Mutating a nanobody against a HypC-family chaperone

How does a protein grip loops rich in carboxylates and amides, groups that water already serves well? It must replace the hydrogen bonds it takes away, and make use of any nonpolar surface nearby. That is the problem at this site on our target, a HypC/HybG/HupF family hydrogenase formation chaperone from a Geodermatophilaceae bacterium. Every structure and every effect on binding here comes from computation, not experiment.

The target: MCLTVPGQILGLAPDSLGQVALVDVIGVSRRVNVGTLDDEQQVGPGDWILIHMGCALAKIDETEATRLLGSLTPGSHPGSSADPR

The starting nanobody: QVQLQESGGGLVQAGGSLRLSCAASGRTLINYTRGWFRQAPGKEREFVAAISRSGSFTKYVDSVKGRFTISRDNSKNTVYLEMNSLKPEDTAVYYCGASQWRSVYMIGPSYYDYWGQGTQVTVSS

A model of the two together, with the target as the first chain:
């Protein structure tokens, strides 16, 4: 039941001391704890992250984010010939 | 209330060295990216260097690479800029800043939330 979903960072939540980002998750702005990311995972506006249980797990690139979003959108099926080639 | 205070500026001969310090008070900034900027007379404020919250990642403007070293001591809530092989074009007011963004690659001044008052560095030839 715990989905891991990609999101695109929009900005930082006010008064969060950099711990919470505002993230676009499939068209919906969500608050995500980014304090969970390691120092090497340098994130800023427009960057993509993987989200699980309201926390950032990792920074991902746009190609991986697009692939994952394709598998989550209506009309897409895991392993479908929507041409994941 | 966050306050940043630079120190260590002054007059130095070309080829000389200075060490700038930036102490923070009112709130610990250990989870912030810390940076140095400079502004010469008649010019816009330019990025000099930034250091990640752990100190493991740094970014420098090309003109200071190999001459300047940024470091931080989180136990003292302080960031430093060691400036070696100084040149007259390094003459400027140096400002420290702190950013809530967790990336040294966010080099624009608009990404920085807190600023010091600046310290003058003058390099005579």

Numbering runs sequentially along each chain, not by an antibody scheme. The binder's CDR2 loop faces the target's acidic D39 and E40, while CDR3 reaches from target L17 to P45. Mutations are always in the binder, and each mutant is made from, and compared with, the best design so far, which we call the template.

Binder R53 forms a salt bridge with target D39 and hydrogen-bonds to the L37 backbone, while binder F57 rests on target D39 and E40. Does a mutant with R to M at position 53 and F to S at position 57 lose predicted affinity? No, predicted affinity is about preserved, and the template stays. M53 contacts target D39, S57 and S56 gain hydrogen bonds to target Q42 and D39 respectively, and binder Y105 leaves Q42. Gains may offset losses.

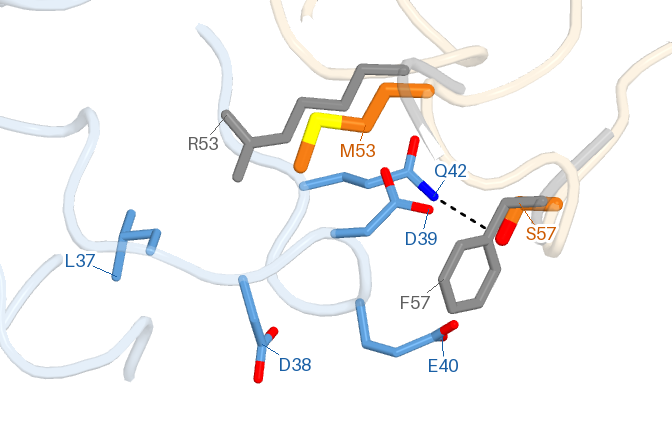
R to M at position 53 and F to S at position 57, with old side chains gray, new ones orange and target residues, including D39 and Q42, blue. Throughout, dashed lines are the polar contacts of just the one model drawn; the text follows the consensus of the predictions, so the two can differ.

Binder S54 hydrogen-bonds to target D39, which F57 also touches. Is S to K at position 54, with F to I at position 57, likely to harm binding? No, the pair is predicted to help, and this becomes the template. I57 lies against target E40 and Q42, while the backbones of binder R53, K54 and S56 bond to D39, as does the S56 hydroxyl. The loop seems to cradle the carboxylate better, and lysine's charge may suit the acidic surroundings.

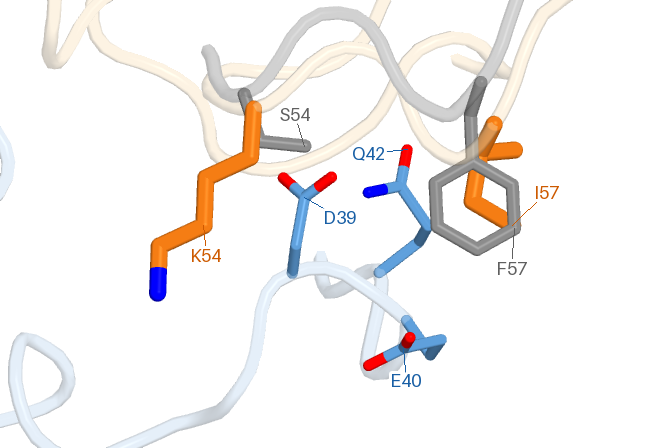
S to K at position 54 and F to I at position 57, beside target D39, E40 and Q42.

Binder S52 hydrogen-bonds to target D39, and binder R102 touches target V34 and bonds to the backbones of G18 and V43. With S to I at position 52 and R to L at position 102, does the modelled binder become less sticky? Yes, it is predicted to be far less sticky, with no reliable placement on the target. Losing two polar side chains may be why, but their effects cannot be separated.

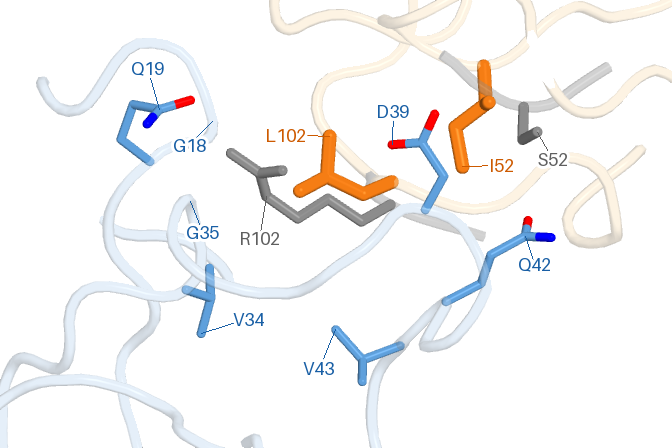
S to I at position 52 and R to L at position 102, near target G18, V34, D39 and V43.

In this template, binder R53 holds target D39 only through its own backbone. If R to N at position 53 goes in, is the modelled complex more or less stable? About equally stable, by prediction, so we keep arginine. N53 makes the same bond, which plausibly needs no particular side chain.

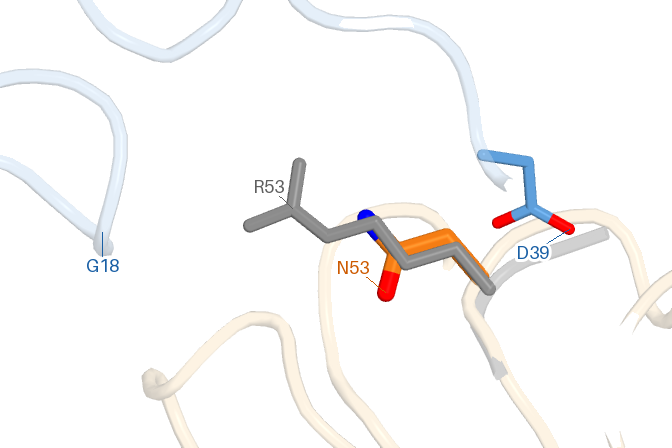
R to N at position 53, with target G18 and D39.

Binder S56 bonds to target D39 through both hydroxyl and backbone, and R102 meets target G18, V34 and V43. Does S to R at position 56, with R to G at position 102, weaken predicted binding? Yes, greatly, and no trustworthy arrangement of the complex emerges. Arginine may crowd the loop around D39, glycine may loosen CDR3, or both.

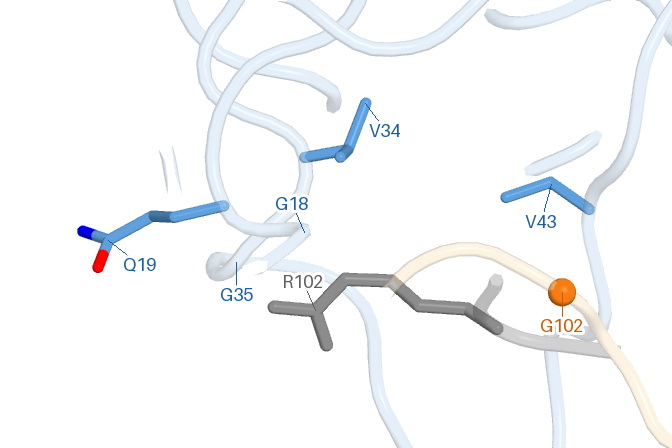
R to G at position 102, laid onto the template's pose near target G18, Q19, V34 and V43.

In CDR3, M106 leans on target P45. Does the mutant with M to L at position 106 lose predicted affinity? No, it shows a large predicted gain and becomes the template. L106 leans on the same proline, so the contacts do not explain the gain. Perhaps leucine, being less flexible, fits the ring more snugly.

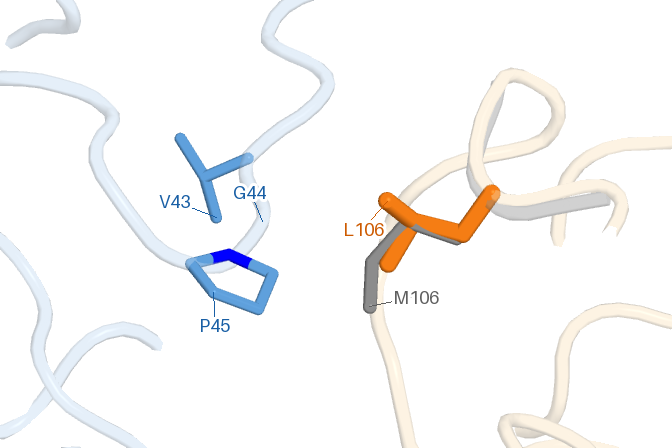
M to L at position 106, beside target V43, G44 and P45.

Binder R102 now hydrogen-bonds to target G18, Q19 and V43, and binder Y105 covers target Q42. Is R to E at position 102, with Y to K at position 105, likely to harm binding? Yes, harm is predicted. E102 sits near target D39 and K105 near target K59, so each meets its own kind of charge. Repulsion is a reasonable explanation, and binder R53 and G55 also lose their backbone bonds to D39.

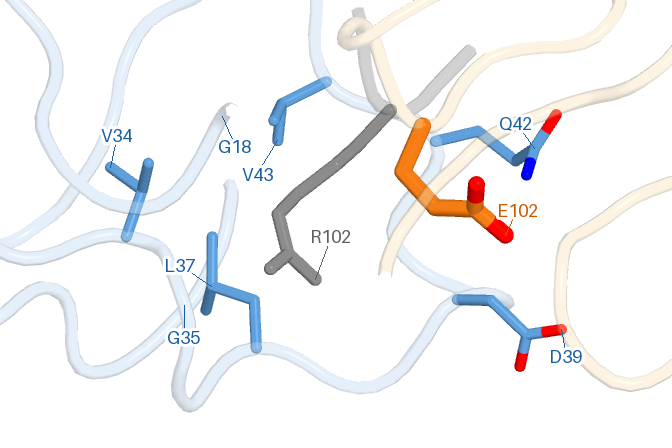
R to E at position 102, with target G18, V34, D39 and Q42.

Binder S103 sits against target Q42. With S to T at position 103, does the modelled binder become less sticky? No, it is predicted to be about equally sticky, and serine stays. T103 also reaches target V43, so there seems to be room for a methyl group but little reward.

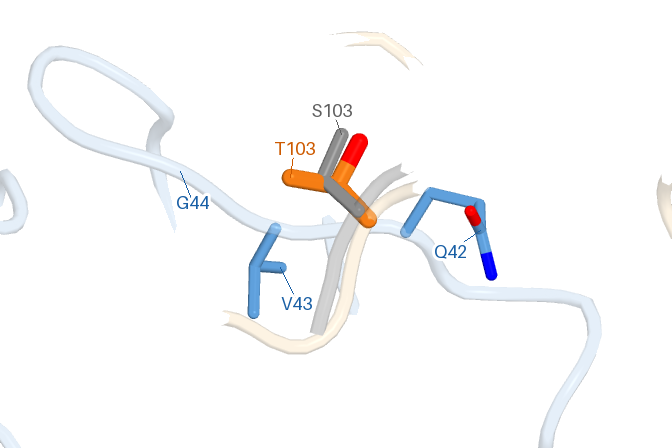
S to T at position 103, beside target Q42, V43 and G44.

The backbone of binder G55 bonds to target D39, while binder Y111 just grazes target P45. If G to V at position 55 and Y to F at position 111 go in, is the modelled complex more or less stable? Far less stable, the prediction says. F111 settles on P45, but V55 loses the bond and hardly reaches D39. Glycine allows backbone angles that valine resists, so we may suspect a distorted CDR2 turn.

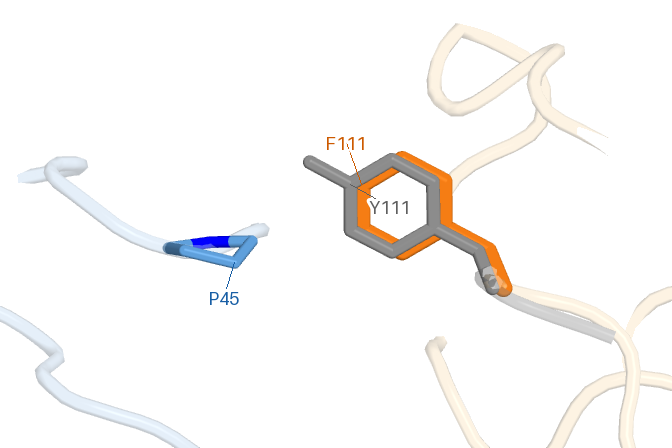
Y to F at position 111, beside target P45.

Binder Q100 touches target L17 and hydrogen-bonds to the G18 backbone, whereas binder G108 has no lasting contact. Does Q to L at position 100, with G to S at position 108, weaken predicted binding? No, predicted binding strengthens, and both mutations enter the template. L100 lies against target L17 and G18, while S108 still finds no steady partner. Nonpolar contact may be worth more here than the hydrogen bond, though serine could contribute by shaping the loop.

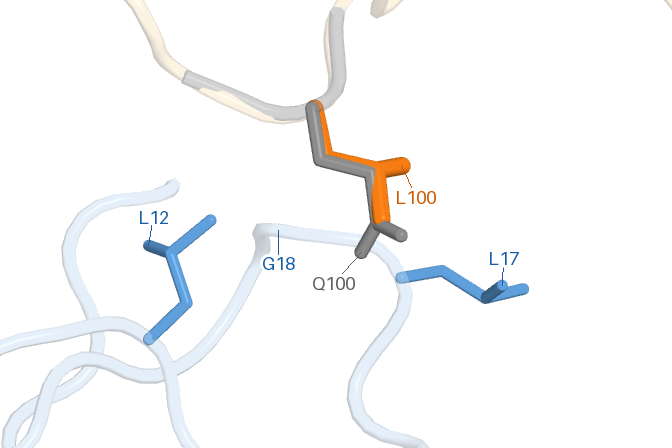
Q to L at position 100, with target L12, L17 and G18.

Binder K54 rests on target D39 and offers it a backbone hydrogen bond. Does the mutant with K to T at position 54 lose predicted affinity? Yes, predicted affinity falls. T54 adds a side-chain bond to D39, but binder G55 and S56 lose their backbone bonds to it, and R102 loses its bond to target G18. The hydroxyl apparently cannot repay those losses and the missing positive charge.

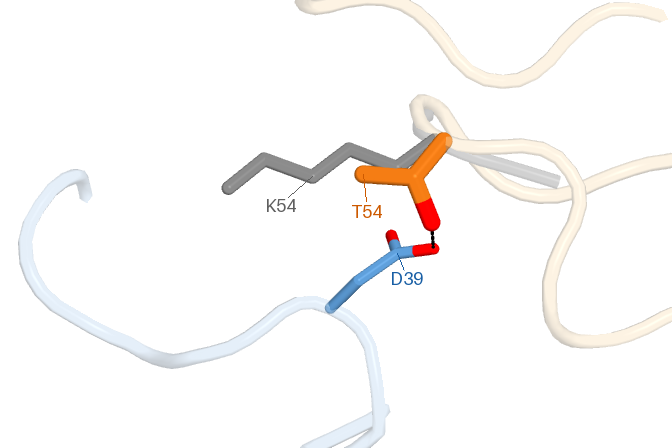
K to T at position 54, beside target D39.

Binder I57 contacts target E40 and Q42. Is I to F at position 57, restoring the original residue, likely to harm binding? Yes, it is predicted to be harmful. The ring lies on target D39 and E40, and binder G55 loses its bond to D39. The larger side chain may intrude on the loop's hold on that carboxylate.

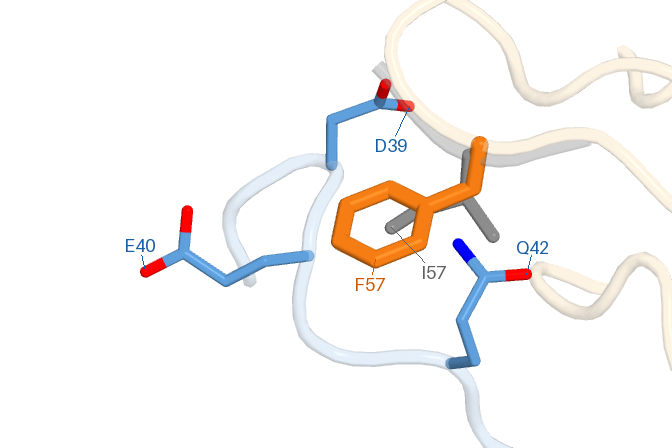
I to F at position 57, with target D39, E40 and Q42.

Over in CDR1, R27 touches target L17. With R to S at position 27, does the modelled binder become less sticky? No, predicted stickiness is about equal, and the template stands. S27 makes no lasting contact, while binder L106 picks up target G44. The arginine's contact seems dispensable.

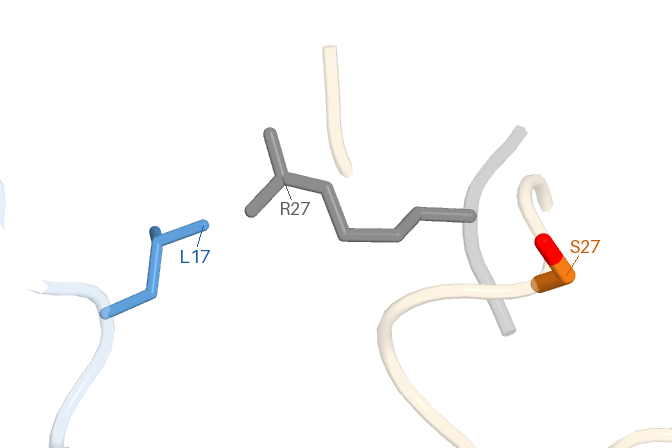
R to S at position 27, near target L17.

Return to binder K54, lying against target D39. If K to S at position 54 goes in, is the modelled complex more or less stable? Less stable, by prediction. Like threonine, serine adds a hydroxyl bond to D39 while the backbones of binder G55 and S56 let go. Together, the two results suggest that lysine helps through its charge, the loop shape it supports, or both.

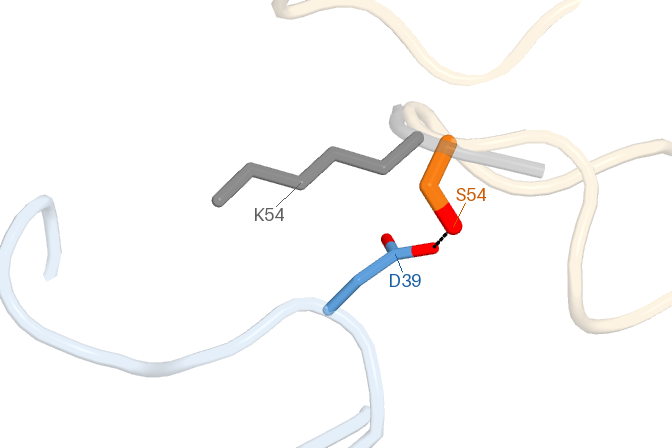
K to S at position 54, beside target D39.

Binder R102 engages target G18, Q19, V34 and V43, and L106 rests on target P45. Does R to F at position 102, with L to I at position 106, weaken predicted binding? Yes, by a wide margin. F102 contacts target V34, G35 and V43 but loses the bonds to G18 and Q19, and I106 only skims the target around P45. Lost hydrogen bonds and a differently branched side chain could each be costly.

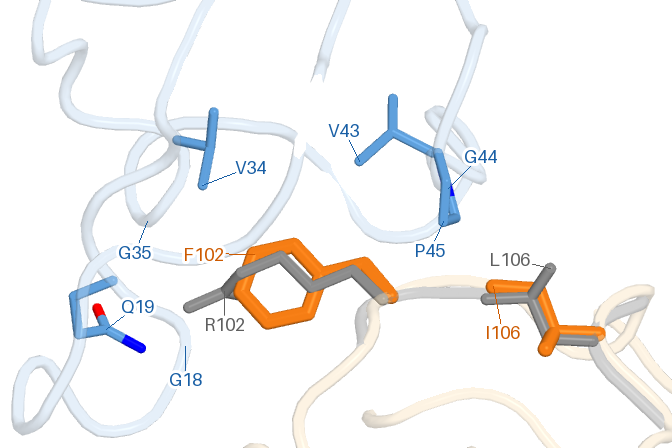
R to F at position 102 and L to I at position 106, with target G18, Q19, V34, V43 and P45.

Binder S52 hydrogen-bonds to target D39, and L100 lies on target L17 and G18. Does the mutant with S to N at position 52 and L to F at position 100 lose predicted affinity? Yes, the predicted loss is large. F100 keeps the same partners, but N52 scarcely meets D39, and binder R53 and G55 lose their backbone bonds to it. That points toward crowding in CDR2, without clearing the phenylalanine.

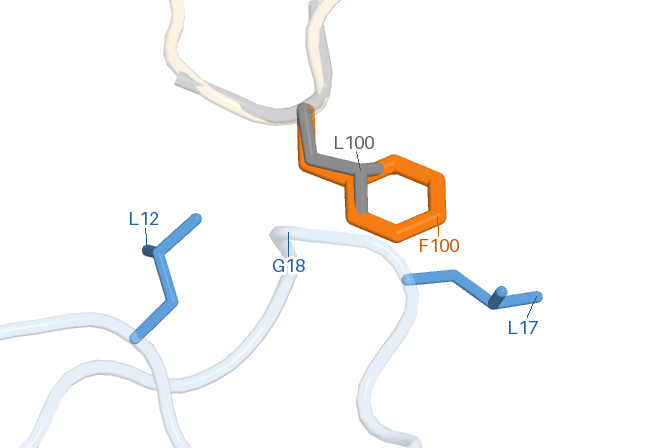
L to F at position 100, with target L12, L17 and G18.

Binder Y105 covers target Q42, and Y111 now rests on target P45. Is Y to W at position 105, with Y to I at position 111, likely to harm binding? Yes, severe harm is predicted. W105 stays on Q42, but I111 has no steady contact. Aromatic rings stack well on proline, so losing one may matter, though tryptophan's bulk could also be responsible.

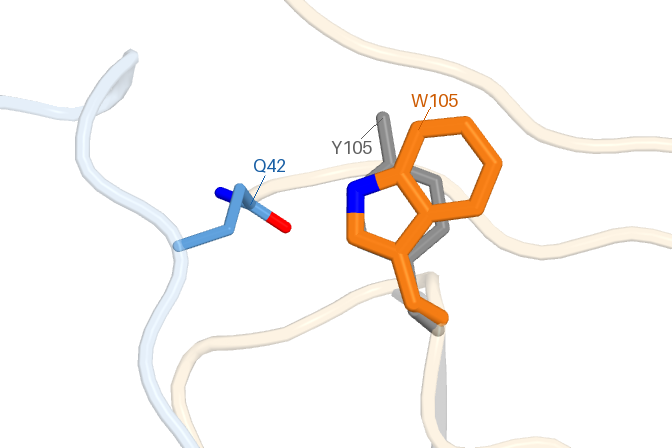
Y to W at position 105, beside target Q42.

Consider binder Y111 alone, with its ring on target P45. With Y to F at position 111, does the modelled binder become less sticky? No, it is predicted to be about as sticky, and tyrosine stays. F111 keeps the contact, so the hydroxyl seems unnecessary. This also implicates valine at position 55 in the earlier paired loss, although the template has since changed.

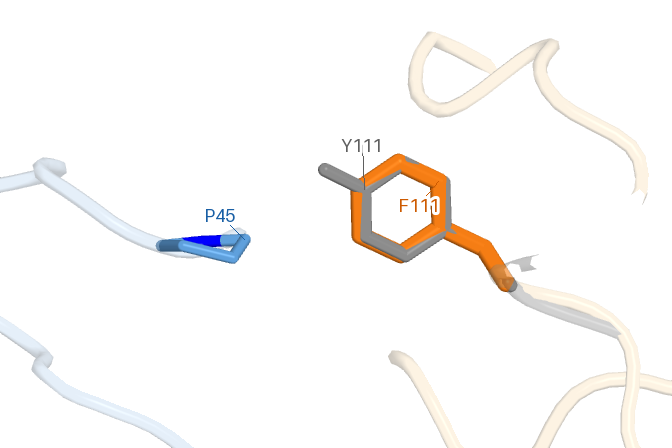
Y to F at position 111, with target P45.

Binder R53 here forms a salt bridge with target D39 and bonds to the L37 backbone, while R102 engages target G18, Q19, V34 and V43. If R to K at position 53 and R to S at position 102 go in, is the modelled complex more or less stable? It is predicted to be less stable. Only backbone bonds remain, from K53 to target D39 and from S102 to target V43. Since position 53 tolerates other residues in earlier templates, losing R102 is the likelier cause.

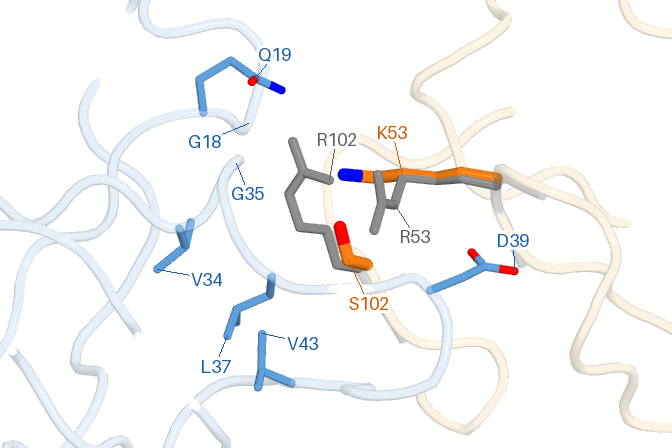
R to K at position 53 and R to S at position 102, with target G18, Q19, L37, D39 and V43.

The template we now hold is the best design, with far better predicted binding than the start. It carries S to K at position 54, F to I at position 57, Q to L at position 100, M to L at position 106 and G to S at position 108, and its interface is modelled with confidence.

The final sequence: QVQLQESGGGLVQAGGSLRLSCAASGRTLINYTRGWFRQAPGKEREFVAAISRKGSITKYVDSVKGRFTISRDNSKNTVYLEMNSLKPEDTAVYYCGASLWRSVYLISPSYYDYWGQGTQVTVSS

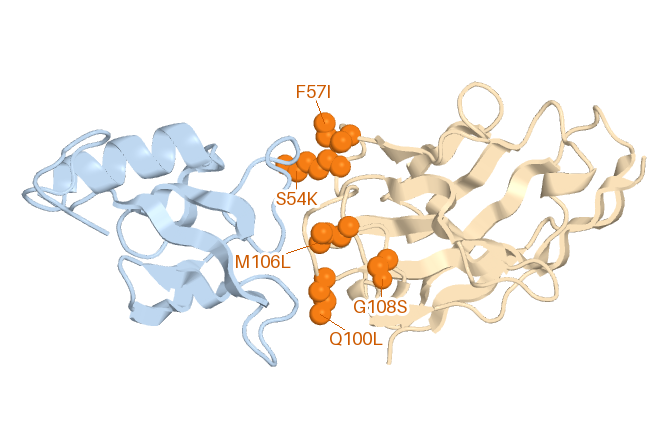
The whole final complex, with the target pale blue, the binder pale orange and side chains that differ from the start as orange spheres.

So what does this target want from a binder? Around target D39, the predictions favor a CDR2 loop that supplies backbone hydrogen bonds, with lysine at position 54 over serine or threonine, and isoleucine at 57 over phenylalanine. They also favor keeping binder S52, G55 and S56 small, though that evidence comes from paired mutations.

In CDR3, the predictions favor leucine at 106 against target P45, probably with an aromatic ring at 111. Leucine at 100 appears to suit target L17, although its gain is never separated from serine at 108. Arginine at 102 bonds to target G18 and Q19, and every mutant lacking it fares worse, always with a second mutation present. Binder W101 spans target I9, L12 and P45, and the V104 backbone bonds to target Q42, but neither is tested. Binder positions 27, 53 and 103 look more forgiving. The predictions argue against bulk around target D39, like charges placed face to face, and a new side-chain hydrogen bond bought at the expense of those the backbone already makes.